# Design review: an antibody Fv against a DUF3052 domain-containing protein

Target, DUF3052 domain-containing protein: MRTSSPAGYSGRPLVAKLGFKPGWSVRAINPPPHYADLMAEAVDIRFDPDARDADAAHLFLHGPEPLAEVAATEIAHLRPGGMLWLSWAKKSSPRHAGITEDLLRAEVLPLGWVDVKVCAVDADWSGLKFLRRRG

Starting Fv, numbered sequentially along each chain: VH: EVQLVESGGGLVQPGRSLRLSCAASGFTGVVPYSNWVRQAPGKGLEWVSGISYRTKRTSYADSVQGRFTISRDNGKNSLYLQMNSLRAEDTALYFCAKYVADANGVVWMRVWGQGTMVTVSS VL: QSELTQPRSVSGSPGQSVTISCTGSSSENIIPNIVHWYQQHPGKAPKLLISGVDIRPSGVPDRFSGSKSGNTASLTISGLQAEDEADYYCQSSTFSGGSKVFGTGTDVTVL

Computed backbone of the complex, before any changes:
């Protein structure tokens, strides 16, 4: 069941679609130059590519290799229970570099992380959310 | 514990071929990258070749491109390096090196074997 | 081909700190935050000391630490001990093709 507040925004801001919460540290890695605009509605979130034990990482992939290595490196900087978002350029984007959702799964699932959500980041970028597999 | 054992090195003449093997044991997780790294006597480390886990995408140092071929056999948990058209400058101790994840999914970076010596000499 | 430059040698007395730099020739070719450090004693395989700039694996003494500023990564050995005398290498990956790049290597001498 959906409810709207009297002063509420009818669409979900990107920060909410990504599941980033107030008080979090997020490692934004190789983001597009307009990433700050995409995150304009973030409240009390520290975007720091050098954060340790971060709550989340958002990694923008500009080429197909070395996906497993960069994913594993970002995973190592997350707190237990942290989340990993991988973003790639859509086929319709001039930035497309041959990265697909299936390729991301092939490279990341073997690390013991599973995809749980797909989201458009903007007109050019898609995102795939991974969480560490329990058990 | 994960262990890597290289084999197949030896003394060969220039222009000949060798095939190196790397046997892995003690795996409890996933190895996203497997690599060959070499070290000439008295010299530093030089990356030679790598292969990604599921896609089997390969990469090579410029010095070996077109002469060396990396491959793996997931059924035997083995990594190979086929070295063709060997040159004196390929003389080195060849190491196998891998990413390893532990049983809890925590990624352990880079496990190395002890190396196998390749000597290319007339 | 990208290159990671390290000083050829560094020395210190027991108990002192030494720092080894690792500088890329072009930051565009090096994957951000993929910098690893290895220790190699004579006749031995390299041993991972630091991964991902500053992550210390279990079993590595806490006197080893890593950091990065701009295009330079650093390994610091505080409280230098005789067994720290070894060769040290940094390593990163390129954006293109996932090639690995080792630093030129640093010989650490304990005086």
């Amino acid at each position: 069941m959906r409810t709207s507040s009297p002063a509420g925004y009818s669409g979900r801001p990107l920060v909410a679609k990504l599941g980033f919460k107030p008080g979090w540290s997020v490692r934004a890695i190789n983001p597009p130059p307009h990433y700050a605009d995409l995150m304009a509605e973030a409240v009390d979130i520290r975007f720091d590519p050098d954060a340790r034990d971060a709550d989340a990482a958002h990694l923008f992939l500009h080429g197909p290799e070395p996906l497993a290595e960069v994913a594993a490196t970002e995973i190592a900087h997350l707190r237990p229970g942290g989340m990993l978002w991988l973003s790639w350029a859509k086929k319709s984007s001039p930035r497309h570099a041959g990265i697909t959702e299936d390729l991301l799964r092939a490279e990341v699932l073997p690390l013991g992380w599973v995809d749980v959500k797909v989201c458009a980041v903007d007109a050019d970028w898609s995102g795939l959310k991974f969480l560490r597999r329990r058990g | 514990e994960v262990q890597l054992v290289e084999s197949g090195g030896g003394l060969v003449q220039p222009g000949r071929s060798l095939r190196l093997s790397c046997a892995a044991s003690g795996f409890t997780g996933v190895v996203p990258y497997s690599n060959w790294v070499r070290q000439a006597p008295g010299k530093g480390l030089e990356w030679v070749s790598g292969i990604s886990y599921r896609t089997k995408r390969t990469s090579y140092a410029d010095s070996v491109q077109g002469r060396f071929t990396i491959s793996r056999d997931n059924g035997k948990n083995s990594l190979y390096l086929q070295m063709n058209s060997l040159r004196a400058e390929d003389t080195a101790l060849y190491f196998c090196a891998k990413y390893v994840a532990d049983a809890n999914g925590v990624v352990w970076m880079r496990v190395w074997g002890q190396g196998t010596m390749v000597t290319v000499s007339s | 081909q990208s290159e990671l430059t390290q000083p050829r040698s560094v020395s210190g007395s027991p108990g002192q700190s030494v720092t080894i730099s690792c500088t890329g020739s072009s930051s565009e070719n090096i994957i951000p935050n993929i910098v690893h450090w290895y220790q190699q004693h004579p006749g031995k395989a390299p041993k991972l000391l630091i991964s991902g700039v500053d992550i210390r694996p279990s079993g590595v003494p806490d006197r080893f630490s890593g950091s990065k500023s701009g295009n330079t990564a650093s390994l610091t050995i505080s409280g230098l001990q005789a067994e720290d005398e070894a060769d040290y290498y940094c390593q990163s990956s390129t954006f293109s093709g996932g090639s690995k790049v080792f630093g030129t290597g640093t010989d650490v001498t304990v005086l």

All structures and binding outcomes described here were predicted by computation, not measured.

## 1. Light I55L + light G97F

Light I55, in CDR-L2, rested against target H77, while light G97, in CDR-L3, had no stable contact. Together the mutations weakened predicted binding, and the starting design remained the template.

Light L55 reached target A76 as well as H77. Light F97 lay against target P66 and formed a backbone-to-backbone hydrogen bond with P64. These added contacts did not explain the decline, and neither mutation was tested alone.

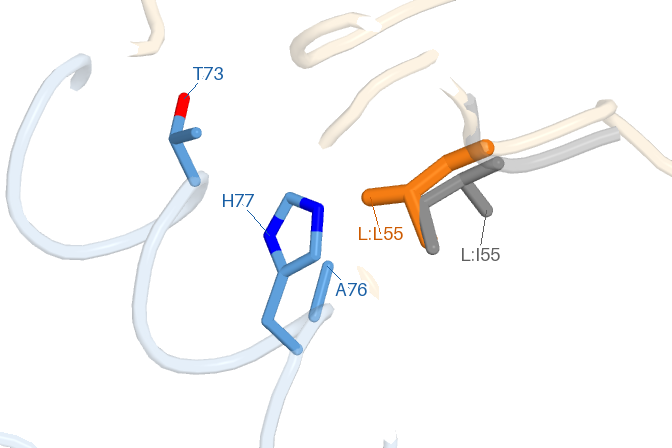
Light I55L beside target T73, A76 and H77, with the old side chain gray, the new one orange and the target residues blue. Only one of the repeated predictions is pictured each time, with dashes for its possible hydrogen bonds; the text goes by what most predictions agree on, which may be fewer bonds.

## 2. Light P32Y

Light P32, in CDR-L1, had no lasting partner on the target. When P32Y was introduced, modelled binding improved, and this variant became the template.

Light Y32 settled against target I29, N30, L59 and V70, hydrogen bonding to N30 and the F60 backbone. Tyrosine probably suited this patch because its ring could cover nonpolar side chains while its hydroxyl reached polar groups.

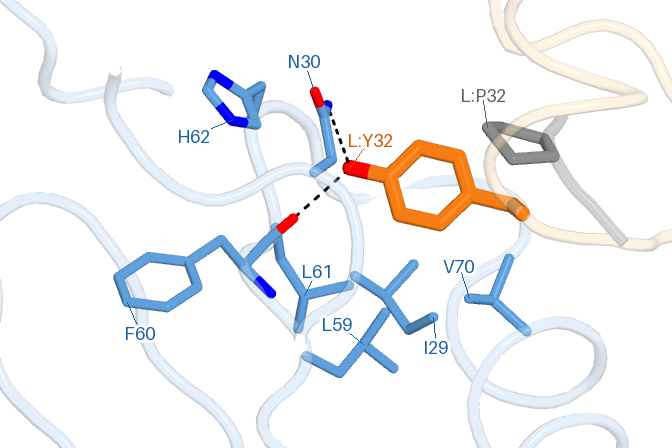
Light P32Y among target I29, N30, L59, F60 and V70.

## 3. Heavy W108L

Heavy W108, in CDR-H3, did not consistently touch the target. Introduced into the template, W108L lowered the expected affinity and was dropped.

Heavy L108 found no partner either. Light I34 gained contact with target P66, while heavy Y33 lost contact with target E69. The large tryptophan ring may have supported neighbouring loops in a way leucine could not.

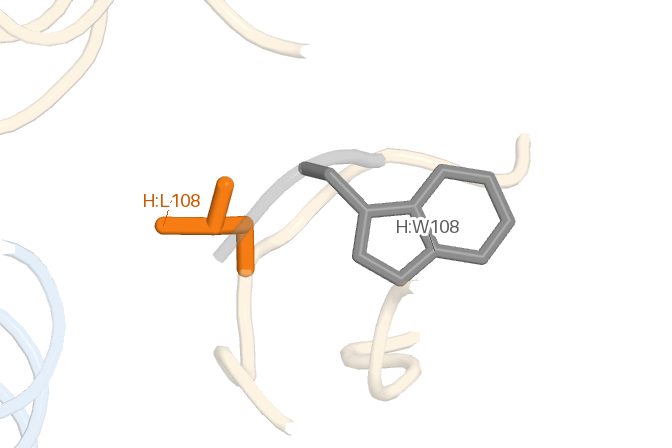
Heavy W108L, with the earlier binder overlaid on the new pose and no target residue near enough to draw.

## 4. Heavy D102L

Heavy D102, also in CDR-H3, had no stable target contact. Judged against the template, the D102L variant's predicted hold was much looser, and it was set aside.

Heavy L102 did not engage the target, yet light I31 lost its contact with target N30, and light Y32 lost both its packing against target I29 and its hydrogen bond to N30. The effect was presumably indirect, perhaps through a change in loop shape.

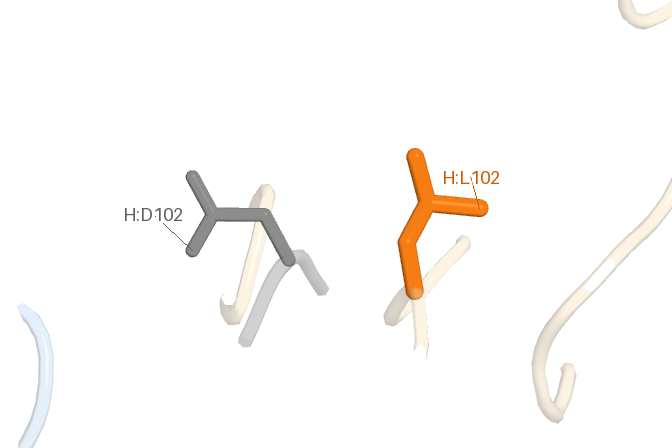
Heavy D102L, with the earlier binder overlaid on the new pose and no target residue within drawing range.

## 5. Light Y32R

Light Y32 covered target I29, N30, L59 and V70 and hydrogen bonded to N30 and the F60 backbone. Y32R sharply weakened computed binding, so the template kept its tyrosine.

Light R32 made no persistent contact, and neighbouring light I31 came away from target N30. A flexible, charged side chain was probably a poor substitute for an aromatic ring on this largely nonpolar patch.

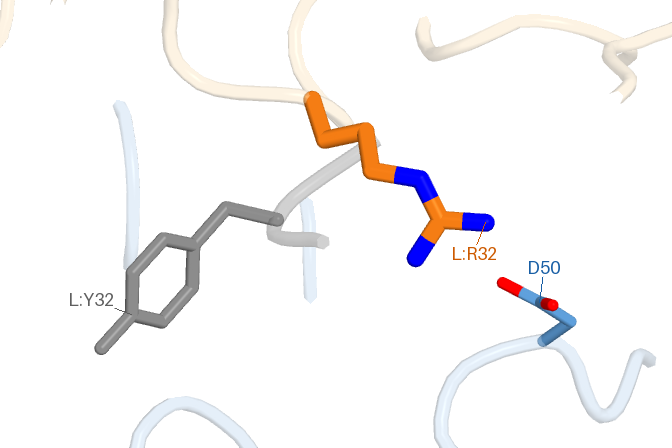
Light Y32R near target D50, with the earlier binder overlaid on the new pose.

## 6. Heavy R54N + heavy T55R

In CDR-H2, heavy R54 leaned on target A106 and P110, while heavy T55 grazed target E65, L103 and E107. With both mutations introduced, predicted binding improved, and the pair joined the template.

Heavy N54 only brushed target A106, and heavy R55 had no settled partner, so direct contacts did not account for the gain. Moving the positive charge toward acidic target E65 and E107 may have helped, but neither mutation could be credited separately.

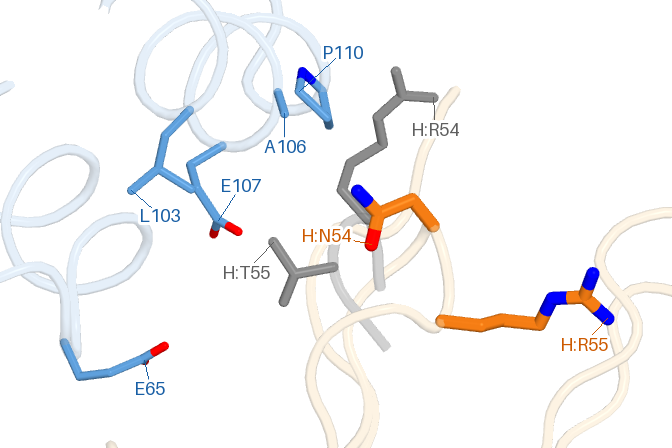
Heavy R54N + heavy T55R with target E65, L103, A106, E107 and P110.

## 7. Light G98S

Light G98, in CDR-L3, lightly touched target E65 and P66. Placed in the template, G98S gave a severely reduced predicted affinity and was not kept.

Light S98 held no stable contact. Light F95 lost target P66, light I31 lost target N30, and light Y32 no longer hydrogen bonded to that asparagine. The loop may have needed glycine's small size or backbone freedom.

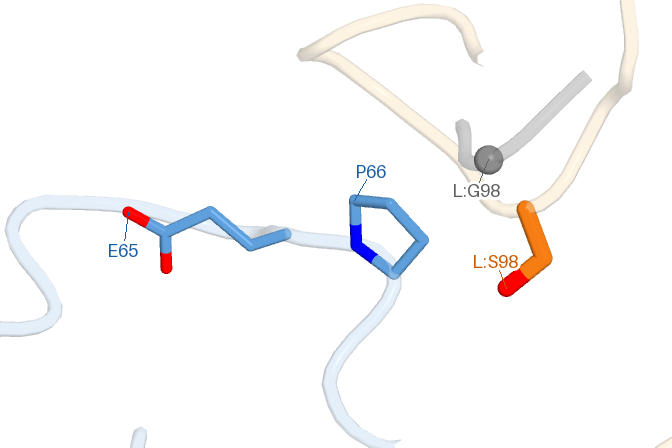
Light G98S beside target E65 and P66.

## 8. Heavy V30I + heavy P32L

In CDR-H1, heavy V30 touched target P110, and heavy P32 touched target P110 and L111. Compared with the template, this variant's modelled hold was firmer, and it became the new template.

Heavy I30 now met target L111, while heavy L32 lay against target E69. Heavy Y33 gained a hydrogen bond to target E65, and the heavy A103 backbone gained one to target R132, although heavy R57 lost its salt bridge to target E107. Longer aliphatic side chains and the removal of a rigid proline may together have let the loop seat better.

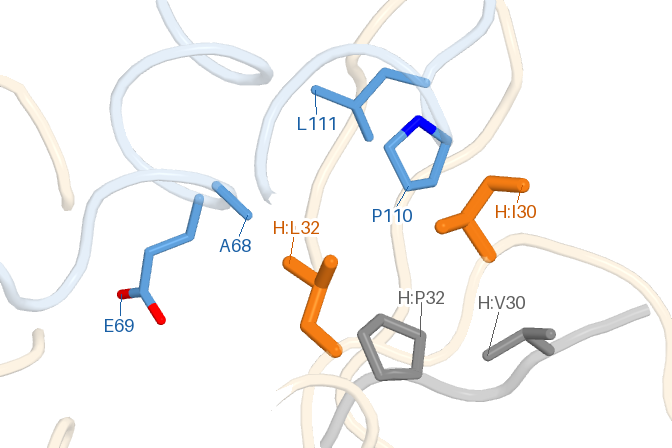
Heavy V30I + heavy P32L with target A68, E69, P110 and L111, the earlier binder overlaid on the new pose.

## 9. Light Y32P + light G98S

Light Y32 sat against target N30, L59 and V70 and hydrogen bonded to the F60 and H62 backbones, while light G98 skimmed target E65. The mutations greatly weakened predicted binding, and the template stood.

The variant could not be placed reliably on the target, so its contacts were unknown. Both mutations plausibly contributed, since proline had fared worse than tyrosine in variant 2 and the serine had been costly alone in variant 7.

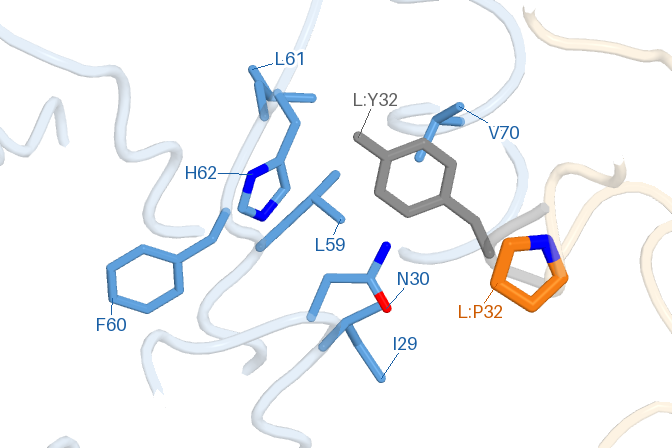
Light Y32P overlaid on the earlier design's pose, with target N30, L59, F60, H62 and V70.

## 10. Light N33R

Light N33, in CDR-L1, hydrogen bonded to target E74. When N33R entered the template, computed binding fell steeply, and the mutation was discarded.

No trustworthy bound arrangement emerged. Although arginine can pair with glutamate, it may have been too long for this site or been repelled by nearby target R27.

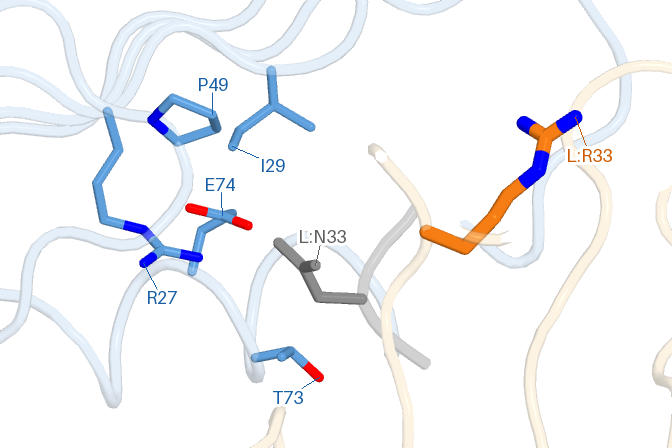
Light N33R with target R27, I29, P49, T73 and E74.

## 11. Heavy A103G + heavy V107A

In CDR-H3, the heavy A103 backbone hydrogen bonded to target R132, and heavy V107 rested on target A72. Introduced together, the mutations compromised the expected affinity and were not carried forward.

Heavy G103 kept the backbone bond, but heavy A107 only grazed target E69 and A72, and heavy N104 lost its backbone bond to target A76. Thinner packing from alanine, extra flexibility from glycine, or both could have been responsible.

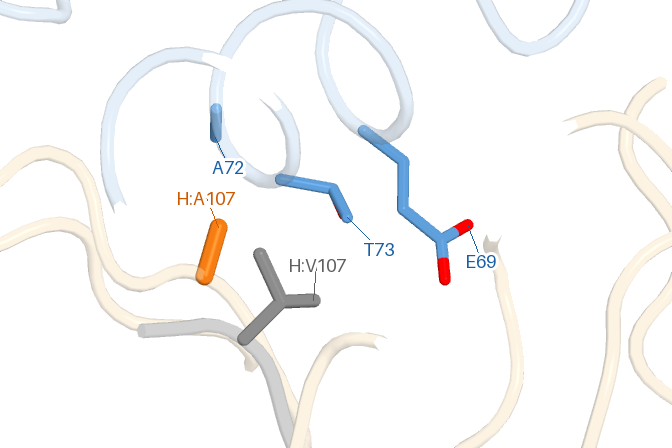
Heavy V107A beside target E69, A72 and T73.

## 12. Heavy Y33R + light G97H

Heavy Y33, in CDR-H1, hydrogen bonded to target E65, which light G97 just reached. Against the template, the variant's predicted grip was far looser, and neither mutation was retained.

Neither new side chain engaged the target steadily. Hydrogen bonds from heavy Y99 to target E69 and from heavy N104 to target A76 also disappeared. Losing the tyrosine or crowding the glycine position could each have unsettled the interface.

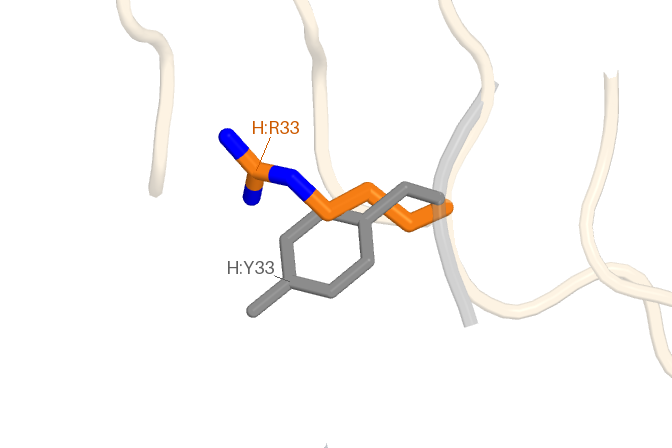
Heavy Y33R, with the earlier binder overlaid on the new pose and no target residue close enough to show.

## 13. Heavy L32Y

Heavy L32 lay against target E69. L32Y markedly weakened modelled binding, so leucine stayed in the template.

Heavy Y32 instead packed against target P110 and L111 and hydrogen bonded to their backbones. Heavy I30 lost target L111, and heavy N104 lost its bond to target A76. The ring may have displaced its neighbour, costing more than its own contacts returned.

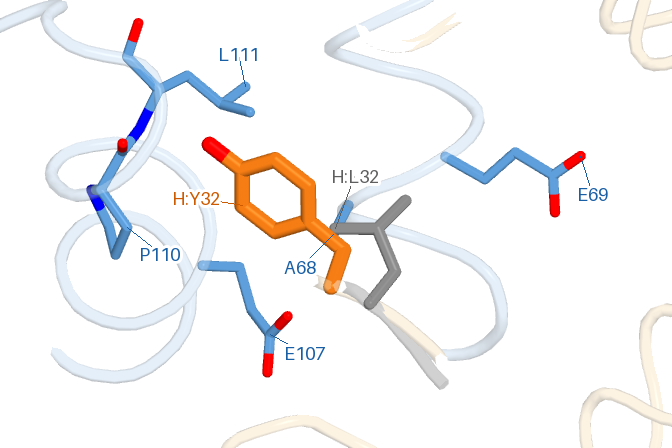
Heavy L32Y with target A68, E69, E107, P110 and L111.

## 14. Heavy V107H + light I34L

Heavy V107 touched target A72, and light I34, in CDR-L1, touched target E69 and V70. When both mutations were introduced, predicted binding was greatly weakened, leaving the template unchanged.

The Fv shifted on the target. Heavy H107 had no lasting contact, whereas light L34 kept target E69 and V70 and added P66. Heavy Y33 lost its hydrogen bond to target E65. The larger, more polar histidine may have fitted poorly against the helix, though the leucine could not be ruled out as a cause.

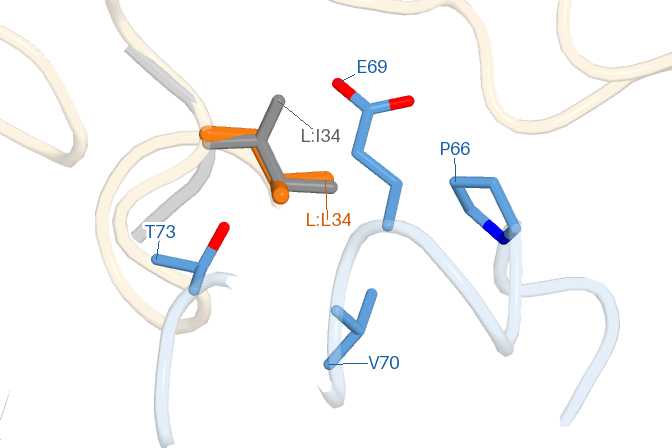
Light I34L with target P66, E69, V70 and T73.

## The final design

Variant 8 was the best overall, with predicted binding far better than that of the starting design. It carried heavy V30I + P32L + R54N + T55R and light P32Y.

Final sequence: VH: EVQLVESGGGLVQPGRSLRLSCAASGFTGIVLYSNWVRQAPGKGLEWVSGISYNRKRTSYADSVQGRFTISRDNGKNSLYLQMNSLRAEDTALYFCAKYVADANGVVWMRVWGQGTMVTVSS VL: QSELTQPRSVSGSPGQSVTISCTGSSSENIIYNIVHWYQQHPGKAPKLLISGVDIRPSGVPDRFSGSKSGNTASLTISGLQAEDEADYYCQSSTFSGGSKVFGTGTDVTVL

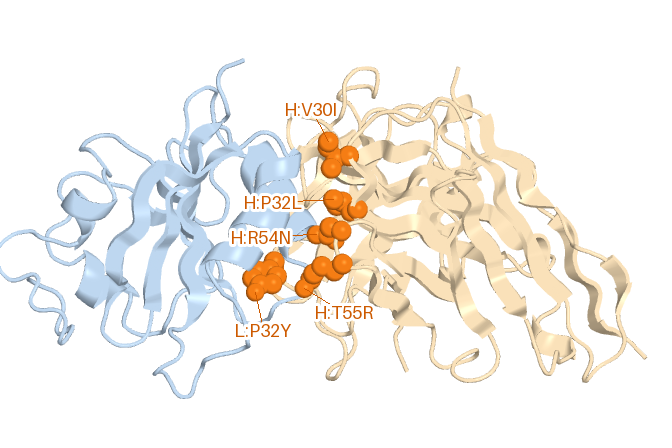
The whole final complex, with the target pale blue, the binder pale orange and side chains that differ from the start shown as orange spheres.

## What the predictions favored

The clearest preference was for tyrosine at light 32, covering target N30, L59 and V70 while hydrogen bonding to nearby backbone. Beside it, the short, polar light N33 was preferred to arginine opposite target E74.

The favored design met the target's acidic residues with polar and basic side chains. Heavy Y33, R55 and R57 engaged target E65, with heavy R55 also bridging to target E107 in the final model. Heavy Y99, light S93 and light K100 bonded to target E69. Medium-sized aliphatic residues supplied packing: heavy I30 on target L111, heavy L32 on target E69, heavy V107 on target A72, light I34 on target V70, and light I55 on target A76 and H77.

The predictions disfavored arginine at light 32 or 33 and tyrosine at heavy 32. They also favored keeping heavy D102, heavy W108 and light G98, where substitutions were costly even though the original residues made little or no contact with the target.